The starting design is an antibody Fv that sits with its light chain against a helix of the target and both chains around the neighboring loops. The target is UPF0102 protein H0V00_01605 from the Terrabacteria group, possibly a single domain of it.

Target sequence: MTRTARQGLGAAGERLARRHLEEQGFTFLAANWRYAGGELDLVMRDGDVLIFVEVKTRRGERLGAAEESLTPVQAGRLLRAAQLFLAARPEFADTFWRIDLMAITLGPSGAVSRLTHIPNAVQSP

Starting design: VH: QVQLLQGGAGLLKPSETLSLTCAVYGGSLSDFSWSWIRQPPGKGLEWIGEIYPRGIANYNPSLESRISISVDTSKNQVFLRVRFVTAADTAVYFCSGDYSEPDDEDPKIIWGQGTMVTVSS VL: DIVMTQSPLSLPVTPGEPASISCRSSQSSLNLVASENLVWYLQKPGQAPHLLIYLLDFLDSGVPGRFSGSGSGTDFTLKISRVEVEDVGVYYCMQKVQNLPTFGQGTKLEIK

A model of the two together, with the target as the first chain:
Amino acid sequence: MTRTARQGLGAAGERLARRHLEEQGFTFLAANWRYAGGELDLVMRDGDVLIFVEVKTRRGERLGAAEESLTPVQAGRLLRAAQLFLAARPEFADTFWRIDLMAITLGPSGAVSRLTHIPNAVQSP
Amino acid sequence: QVQLLQGGAGLLKPSETLSLTCAVYGGSLSDFSWSWIRQPPGKGLEWIGEIYPRGIANYNPSLESRISISVDTSKNQVFLRVRFVTAADTAVYFCSGDYSEPDDEDPKIIWGQGTMVTVSS
Amino acid sequence: DIVMTQSPLSLPVTPGEPASISCRSSQSSLNLVASENLVWYLQKPGQAPHLLIYLLDFLDSGVPGRFSGSGSGTDFTLKISRVEVEDVGVYYCMQKVQNLPTFGQGTKLEIK
């Protein structure tokens, strides 16, 4: 396992996710945000709504595809990271927000075979 | 070491059915996606189709009426059939698939060695 | 359907010199995701093709850093900063649109 190869695939997926969302009219705010142990892949806006986007990128089609990969632990991590972002940015204190999943699969040709956007992938209590 | 080994008859008469196999050695590969690509002598690459682990196939529309791709996961094999061949189907046929080693999240694309198929005039 | 047009079709180079290969897609109204879904392959003499670059400019694992990709819209470029003898072969661009991979005609890179 090489660090460069894994970083490359993740970076490629993140860029593609951002571009896809921009094409849908979302506005980019931040990428690879890190604070106090929290991590957010991508932070976007859709009008008045703040969107925290988890990006999962995989090569190869498998049972248990990337769309199915958020565990309760991962969901909790994302909720905490989102709350840390909001606490660090008081301009968003009263902003509606959600957490979405973007699942990206590369096929055997080396090209992306599927891109799936799942709104509200983590339910807010 | 993962290898893709191709088999099948290499010389056909017009109107026959081309049948090719691609077998993977070095692990259980029921989760792999598979592609077939061909290359006529001295010419460029043409994508034939692909099959996903759940058995859904996607074919080049120009060939779709004549081709089928199937998988036998118990033998780690993928098959290509091309019906009603002509001289235009003369080519080297390659299979390719995805593979990752355990604990490696960065899968590779692996290609077979190619099978030369000649359709006589 | 998409036609991918490569230029030049034959590219003789001296080792140590740079090389540049162009690829153009006939489809100009693609969405941004489809237009960035551009792949480069190398087929060395007597071998199967292998992946060099995916998603415009991301190097596949193990590909030397002298290779780079770029492009926007319908125009794409593969560059080799300093050609080595082992870089000889046929280079193909490929774009996947609506589940159809389409290859360019190939560019044969050879030593002068």
């Amino acid at each position: 396992m090489t660090r460069t190869a894994r970083q490359g695939l993740g970076a490629a997926g993140e860029r593609l996710a951002r571009r896809h969302l921009e094409e849908q009219g979302f506005t980019f705010l931040a990428a690879n945000w890190r604070y106090a142990g929290g991590e957010l892949d991508l932070v976007m806006r859709d009008g008045d709504v703040l969107i925290f986007v988890e990006v999962k990128t995989r090569r190869g089609e498998r049972l248990g595809a990337a769309e199915e990969s958020l565990t309760p632990v991962q969901a909790g991590r994302l909720l905490r990271a989102a709350q840390l972002f909001l606490a660090a940015r008081p301009e968003f204190a009263d902003t509606f927000w959600r957490i979405d999943l973007m699942a990206i699969t590369l096929g055997p040709s080396g090209a992306v075979s599927r891109l799936t956007h799942i709104p509200n992938a983590v339910q807010s209590p | 070491q993962v290898q893709l080994l191709q088999g099948g008859a290499g010389l056909l008469k017009p109107s026959e059915t081309l049948s090719l196999t691609c077998a993977v050695y070095g692990g259980s590969l029921s989760d792999f996606s598979w592609s077939w690509i061909r290359q006529p002598p001295g010419k460029g690459l043409e994508w034939i189709g692909e099959i996903y682990p759940r058995g859904i196939a996607n074919y080049n529309p120009s060939l779709e009426s004549r081709i089928s791709i199937s998988v036998d996961t118990s033998k780690n094999q993928v098959f290509l059939r091309v019906r009603f061949v002509t001289a235009a189907d003369t080519a080297v046929y390659f299979c390719s698939g995805d593979y990752s080693e355990p604990d490696d999240e960065d899968p590779k694309i692996i290609w077979g060695q190619g099978t030369m198929v000649t359709v006589s005039s | 359907d998409i036609v991918m047009t490569q230029s030049p079709l034959s590219l003789p180079v001296t080792p140590g010199e740079p090389a540049s290969i162009s690829c153009r897609s006939s489809q100009s109204s693609l969405n941004l995701v489809a237009s960035e879904n551009l792949v480069w392959y190398l087929q060395k003499p007597g071998q199967a093709p292998h992946l060099l670059i995916y998603l415009l400019d991301f190097l596949d694992s193990g590909v030397p850093g002298r290779f780079s990709g770029s492009g926007s819209g319908t125009d794409f470029t593969l560059k080799i900063s300093r050609v080595e003898v082992e870089d000889v072969g046929v280079y193909y661009c490929m774009q996947k649109v609506q589940n159809l991979p389409t290859f360019g005609q190939g560019t044969k890179l050879e030593i002068k």

All structures and effects on binding described here come from computer prediction, not laboratory measurement. Heavy-chain residues carry H:, light-chain residues carry L:, and target residues have no prefix. Numbering runs sequentially along each chain, without an antibody scheme.

Light-chain CDR-L1 and CDR-L2 lie along the helix face from Leu9 to Glu23. The heavy chain reaches the loop beside Arg59, and both chains meet the loop from Pro108 to Val112. Each variant is built on and compared with the parent, the best design up to that point.

## Edits in CDR-H3 and CDR-L1

Does H:Gly97Leu/H:Pro107Arg/H:Ile109Leu/L:Glu36Gln improve predicted recognition of the target?

No, recognition worsens, and the variant has no reliable pose. In the parent, H:Gly97 and H:Ile109 graze the Pro108 loop, H:Pro107 rests on Arg59, and L:Glu36 forms salt bridges with Arg15 and Arg19. Arginine beside Arg59 may be repelled, and neutral glutamine cannot form salt bridges, but the edits' effects cannot be separated.

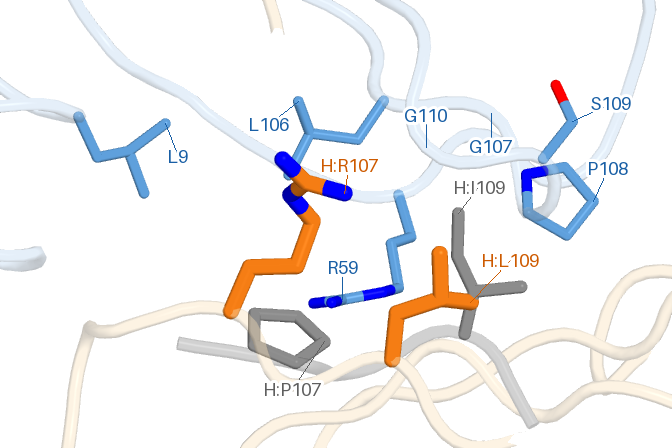
H:Pro107Arg and H:Ile109Leu near Arg59, Pro108 and Ser109, with old side chains gray, new ones orange and target residues blue. The close-ups each come from a single predicted structure, whose polar contacts are dashed; the discussion ignores those that don't recur across predictions.

## Arginine in CDR-L3

What does L:Pro101Arg do to the predicted strength of the complex?

It weakens it greatly. The proline only brushes Ser109, yet with arginine no dependable pose emerges. So light a contact hardly explains the loss; a long, charged side chain may simply not fit here.

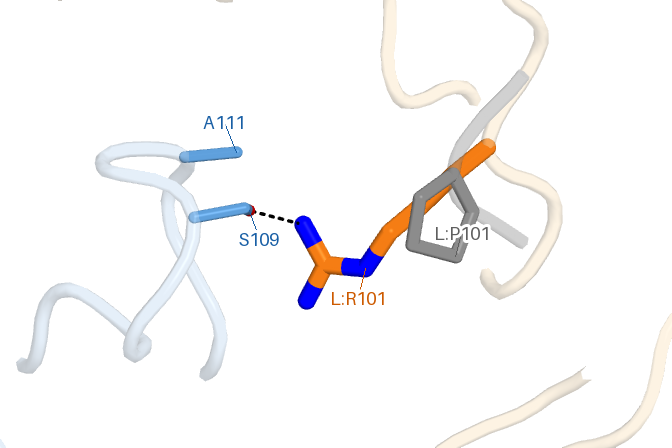
L:Pro101Arg beside Ser109 and Ala111.

## The ring at H:52

In what direction, if any, would H:Tyr52Phe move predicted binding?

It stays about where it is. This CDR-H2 ring lies against Glu61 with or without its hydroxyl, which therefore seems dispensable. Elsewhere, L:Leu32 loses its packing against Arg19.

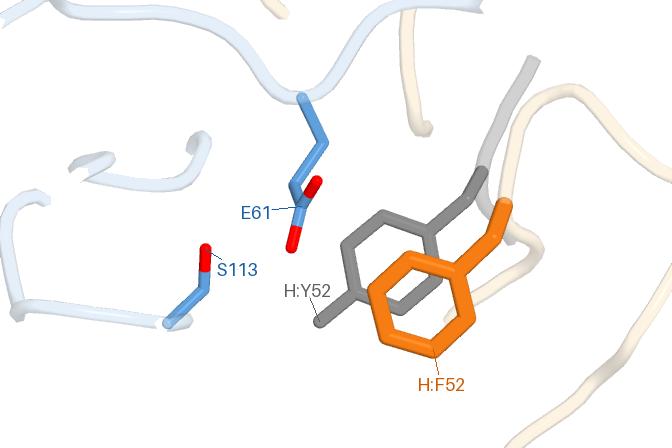
H:Tyr52Phe with Glu61 and Ser113.

## Polar side chains along the helix

Could H:Asp106Ser/L:Phe58Glu give the target a stronger predicted partner than the parent?

No, a much weaker one, which cannot be placed with confidence. H:Asp106 in CDR-H3 had touched Ala5, while L:Phe58 in CDR-L2 covered Ala11, Ala12 and Arg15. Glutamate is a poor cover for alanines, although the serine may share responsibility.

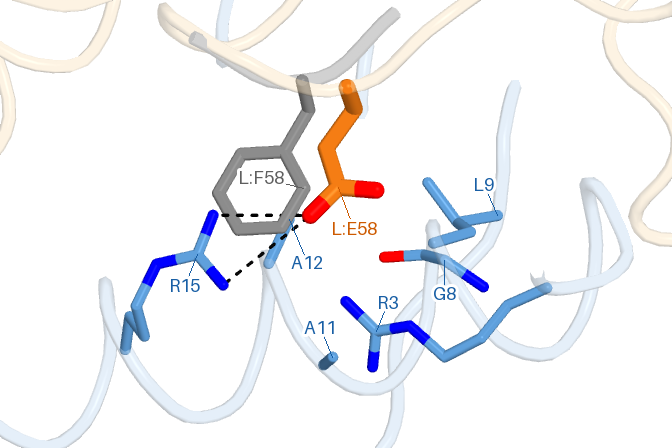
L:Phe58Glu by Ala11, Ala12 and Arg15.

## A shorter acid in CDR-H3

Is H:Glu105Asp expected to improve on the parent?

No, it is on par. Glutamate packs against Arg6 and forms a salt bridge with it, whereas the shorter aspartate holds no steady contact. H:Arg54 also leaves Leu63. Apparently this parent depends little on either interaction.

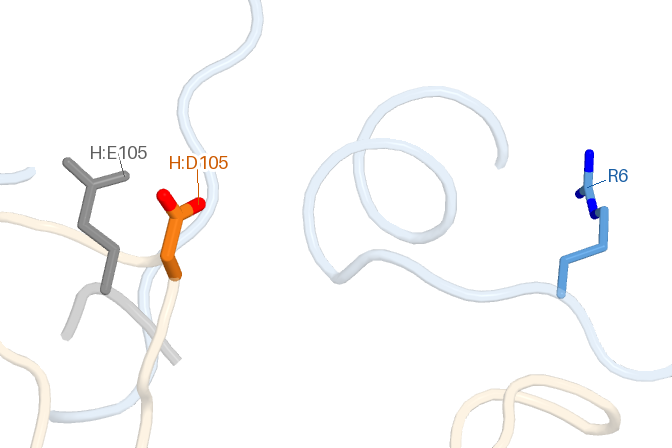
H:Glu105Asp near Arg6.

## Lysine in CDR-L1

Does L:Leu32Lys bring better modelled recognition?

Yes, recognition improves, and this variant becomes the parent. Leucine packed against Arg19 and Glu23. Lysine keeps the backbone hydrogen bond to Glu23 but puts a positive charge near Arg19, so the local contacts do not explain the gain.

Adjustments elsewhere may: L:Asn31 now hydrogen-bonds to Glu23, H:Phe32 meets Arg62, and H:Pro53 meets Leu63, although H:Glu105 stops packing against Arg6.

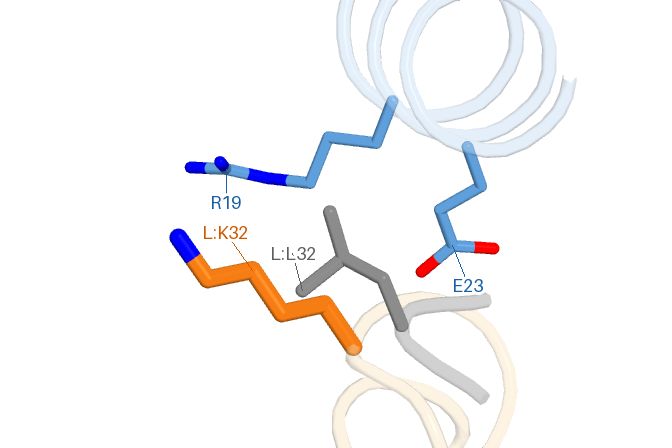
L:Leu32Lys with Arg19 and Glu23.

## A longer acid in CDR-L2

What does L:Asp60Glu do to the computed strength of the complex?

Nothing notable. Either acid forms a salt bridge with Arg59, suggesting that the site tolerates the extra length. L:Tyr54 loses its hydrogen bond to the Leu9 backbone without evident cost.

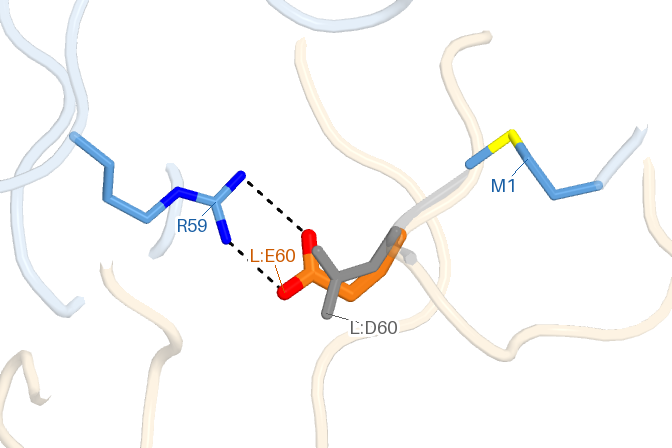
L:Asp60Glu with Arg59 and Met1.

## Branched side chains in CDR-H1 and CDR-L3

Which way, if any, would H:Phe32Ile/L:Lys96Val move predicted binding?

Sharply downward, leaving no trustworthy pose. H:Phe32 had rested against Arg62, and L:Lys96 against Ala111. The shorter, branched replacements may fail to reach these partners, but either edit could be responsible.

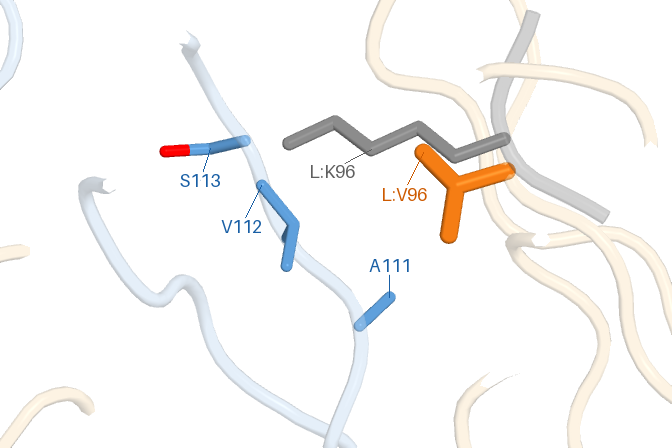
L:Lys96Val beside Ala111, Val112 and Ser113.

## Leucine at L:58

Would L:Phe58Leu make a stronger partner for the target in the prediction?

No, a far weaker one. Phenylalanine spans Ala11, Ala12 and Arg15, while leucine settles against Gly8, Leu9 and Ala12. New packing appears elsewhere, including L:Leu55 against Leu106, but L:Asn31 loses Glu23 and H:Phe32 loses Arg62.

Hydrophobicity alone seems insufficient. A broad, flat ring probably suits these small alanines and the adjacent arginine better.

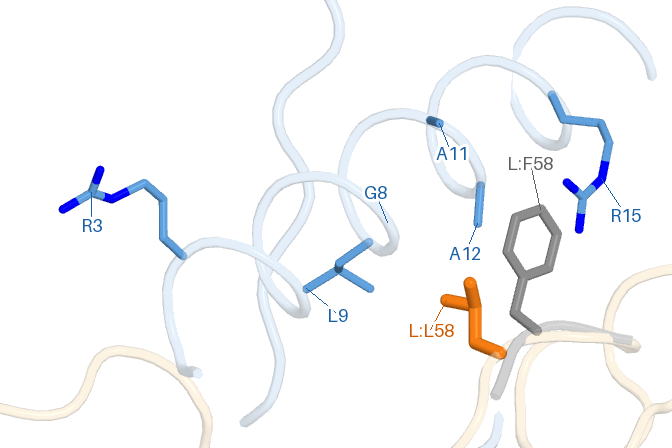
L:Phe58Leu among Gly8, Leu9, Ala11, Ala12 and Arg15.

## Leucine at L:37

Is the L:Asn37Leu variant a predicted improvement over the parent?

No, it is a large step backward, and its placement is uncertain. This CDR-L1 asparagine packs against Ala111 and Val112 and hydrogen-bonds to the Val112 backbone. Leucine is similar in size but lacks the amide, so it probably leaves that backbone group without a partner.

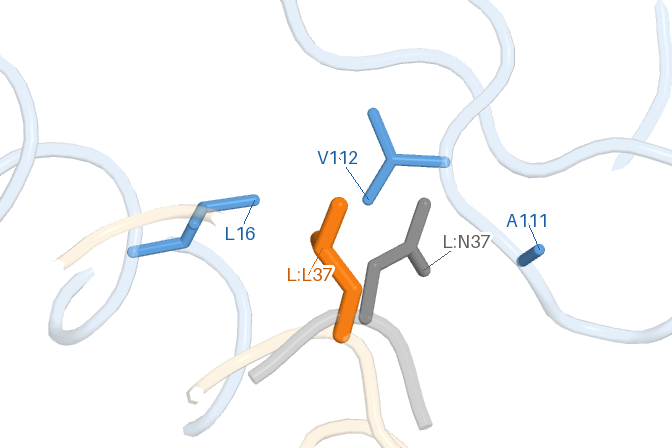
L:Asn37Leu with Leu16, Ala111 and Val112.

## Proline at L:36

Does L:Glu36Pro improve computed recognition of the target?

No, recognition worsens greatly, with no credible pose. Glutamate had paired with Arg15 and Arg19 on the helix. Proline removes that charge and restricts the CDR-L1 backbone, and either effect could matter.

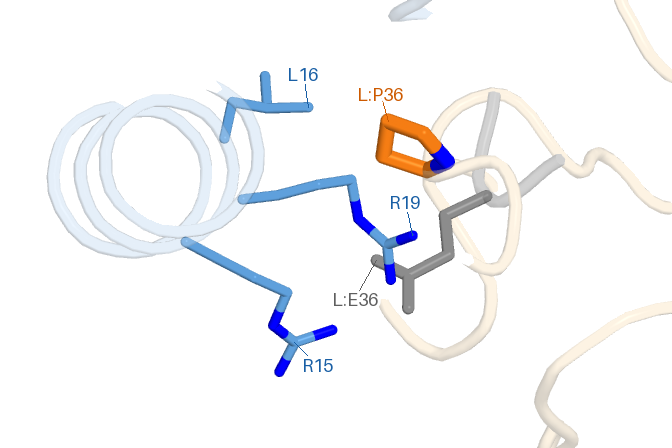
L:Glu36Pro facing Arg15, Leu16 and Arg19.

## Tyrosines in CDR-H2 and CDR-L1

What does H:Pro53Tyr/L:Glu36Tyr do to the modelled strength of the complex?

It weakens it severely, and no pose is convincing. H:Pro53 had nestled against Glu61, Arg62 and Leu63, where tyrosine may be too bulky. Losing the acid at L:36 again accompanies a decline, consistent with a need for its salt bridges, though this pair cannot isolate the cause.

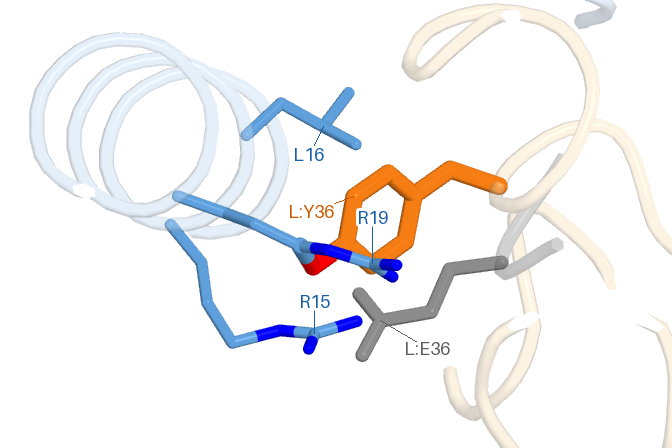
L:Glu36Tyr by Arg15, Leu16 and Arg19.

## Tyrosine at L:37

In what direction would L:Asn37Tyr shift expected binding, if at all?

Far downward, without a reliable pose. Tyrosine can form hydrogen bonds, but its hydroxyl lies much farther out than asparagine's amide. Together with the leucine result, this suggests that the Val112 backbone needs a short, precisely placed polar partner.

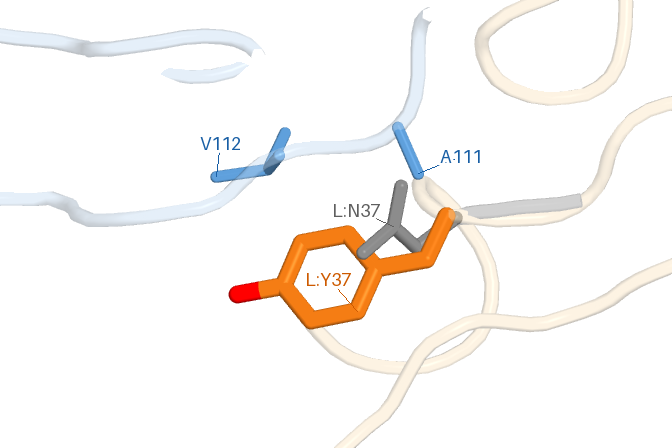
L:Asn37Tyr beside Ala111 and Val112.

## The acids of CDR-H3

Does H:Asp98Leu/H:Glu105Asp offer the target a stronger predicted partner?

Yes, a stronger one, and both edits pass into the new parent. H:Asp98 lay against Gly60 and Pro108; leucine lies against Arg59 and Pro108, where a nonpolar side chain could suit the proline ring and arginine's hydrocarbon stem. Residue H:105 trades a faint touch on Arg6 for one on Arg62.

H:Tyr52 also reaches Ser113, and H:Arg54 gains a salt bridge with Glu61 while approaching the like charge of Arg114. H:Glu105Asp alone made little difference on an earlier parent, but the leucine is never tried alone, so the gain belongs to the pair.

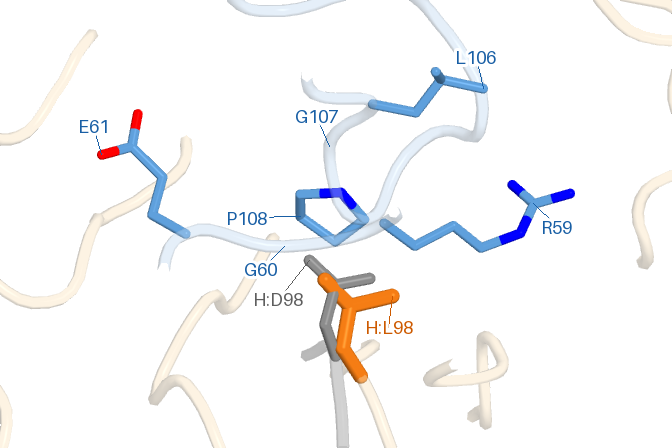
H:Asp98Leu among Arg59, Gly60 and Pro108.

## Neighbors in CDR-L2

Is L:Phe58Pro/L:Leu59Trp predicted to improve on the parent?

No, it is a major step backward. Proline merely grazes Arg15, giving up the ring's cover of Ala11 and Ala12. Tryptophan reaches Leu9 from a position that had no steady contact.

The whole pose shifts: H:Tyr52 moves from Ser113 toward Gly60 and Pro108, and H:Arg54 loses its salt bridge with Glu61. The result fits a need for the ring at L:58, although tryptophan may contribute.

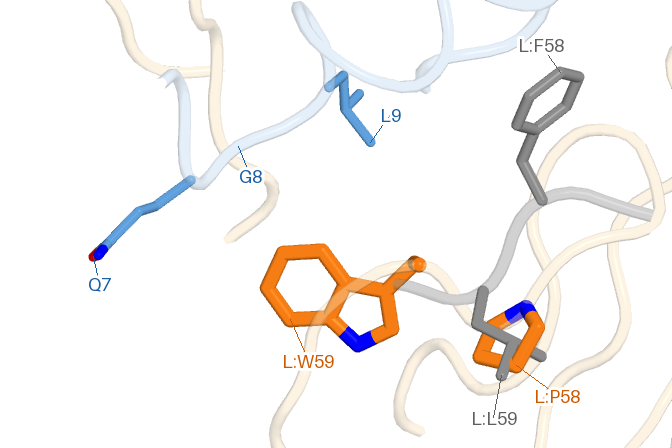
L:Phe58Pro/L:Leu59Trp near Gln7, Gly8 and Leu9, with the old binder laid onto the new pose.

## Edits across both chains

Does H:Leu29Val/H:Tyr52Phe/H:Pro107Ser/L:Pro101Asn confer better predicted recognition?

Yes, recognition improves, and all the edits carry forward. Residue H:29 in CDR-H1 has no steady target contact before or after. H:Phe52 keeps Glu61 and Ser113 and adds Pro108. H:Ser107 only brushes Arg59, where proline packed, and L:Asn101 gains a faint touch on Ser109.

Nearby, H:Leu98 reaches Gly60, and H:Ser100 packs against Gly60 and hydrogen-bonds to Arg58. Replacing a rigid proline might let CDR-H3 settle closer, but no single edit can be credited.

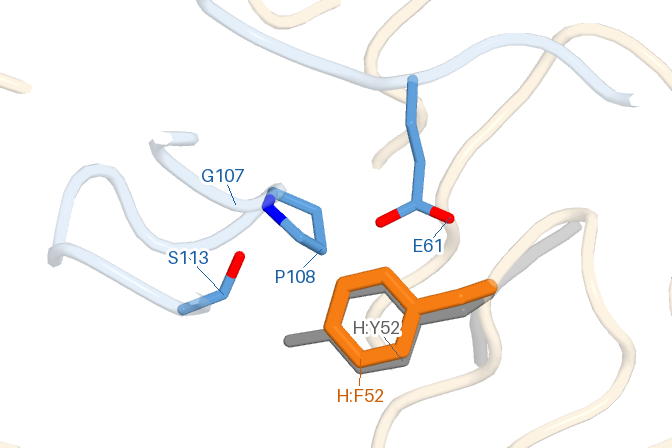
H:Tyr52Phe with Glu61, Gly107, Pro108 and Ser113.

## Polar residues of CDR-H3

What does H:Ser96Ala/H:Ser100Leu/H:Asp105Gln/H:Ser107Tyr do to the predicted strength of the complex?

It weakens it greatly. In this parent, H:Ser100 hydrogen-bonds to Arg58 and lies along Gly60 to Arg62, while H:Asp105 forms salt bridges with Arg6 and Arg58 and a backbone hydrogen bond with Arg59. Leucine only skims Arg62, glutamine holds no steady contact, and H:Ala96 loses serine's light touch on Pro108.

H:Tyr107 does pack against Leu9 and Arg59 and hydrogen-bond to the latter, but H:Glu101 loses its backbone bond to Arg58. The dismantled polar network plausibly outweighs the tyrosine's gains, though the edits remain entangled.

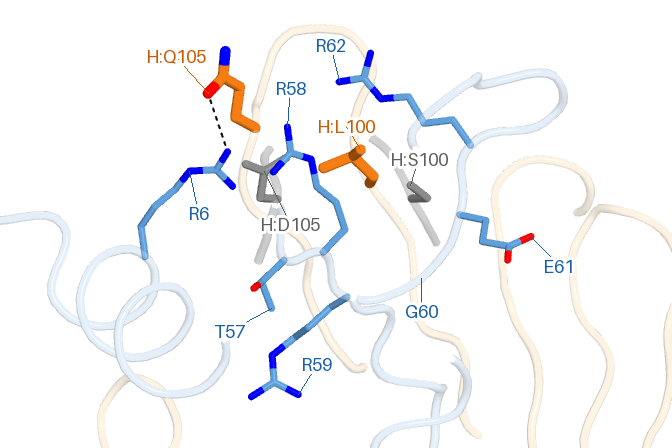
H:Ser100Leu and H:Asp105Gln near Arg6, Arg58, Arg59 and Arg62.

## The final design

The overall best design carries H:Leu29Val/H:Tyr52Phe/H:Asp98Leu/H:Glu105Asp/H:Pro107Ser/L:Leu32Lys/L:Pro101Asn. It is predicted to bind far better than the start, with a confidently modelled interface.

Final sequence: VH: QVQLLQGGAGLLKPSETLSLTCAVYGGSVSDFSWSWIRQPPGKGLEWIGEIFPRGIANYNPSLESRISISVDTSKNQVFLRVRFVTAADTAVYFCSGLYSEPDDDDSKIIWGQGTMVTVSS VL: DIVMTQSPLSLPVTPGEPASISCRSSQSSLNKVASENLVWYLQKPGQAPHLLIYLLDFLDSGVPGRFSGSGSGTDFTLKISRVEVEDVGVYYCMQKVQNLNTFGQGTKLEIK

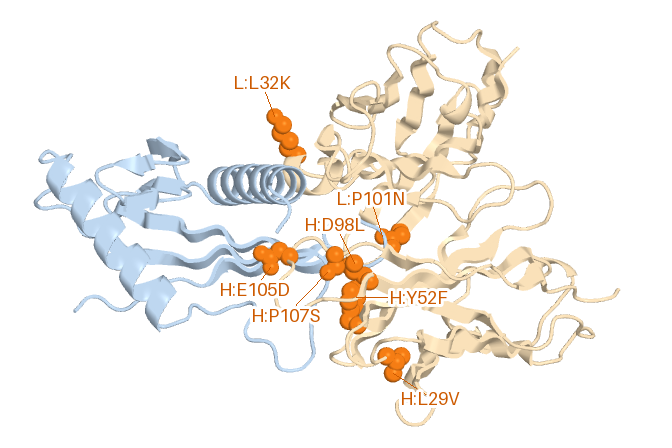
The whole final complex, with the target pale blue, the binder pale orange and side chains that differ from the start as orange spheres.

## What does this target want from a binder?

The predictions most clearly favor keeping the light chain's anchors: an aromatic ring at L:58 over Ala11, Ala12 and Arg15, asparagine at L:37 for the Val112 backbone, and glutamate at L:36 for Arg19. They also prefer lysine to leucine at L:32, near Glu23, and accept either acid at L:60 opposite Arg59.

On the heavy chain, the evidence comes mostly from combined edits. The favored arrangement places nonpolar H:Phe52 and H:Leu98 against Pro108, with small, polar H:Ser100 and acidic H:Asp105 facing the arginine-rich patch around Arg58.

The predictions disfavor removing the L:58 ring, replacing the L:37 amide, putting proline at L:36 and putting arginine at L:101. More tentatively, they discourage bulky residues at H:53 and H:107, and trading CDR-H3's polar network for extra packing.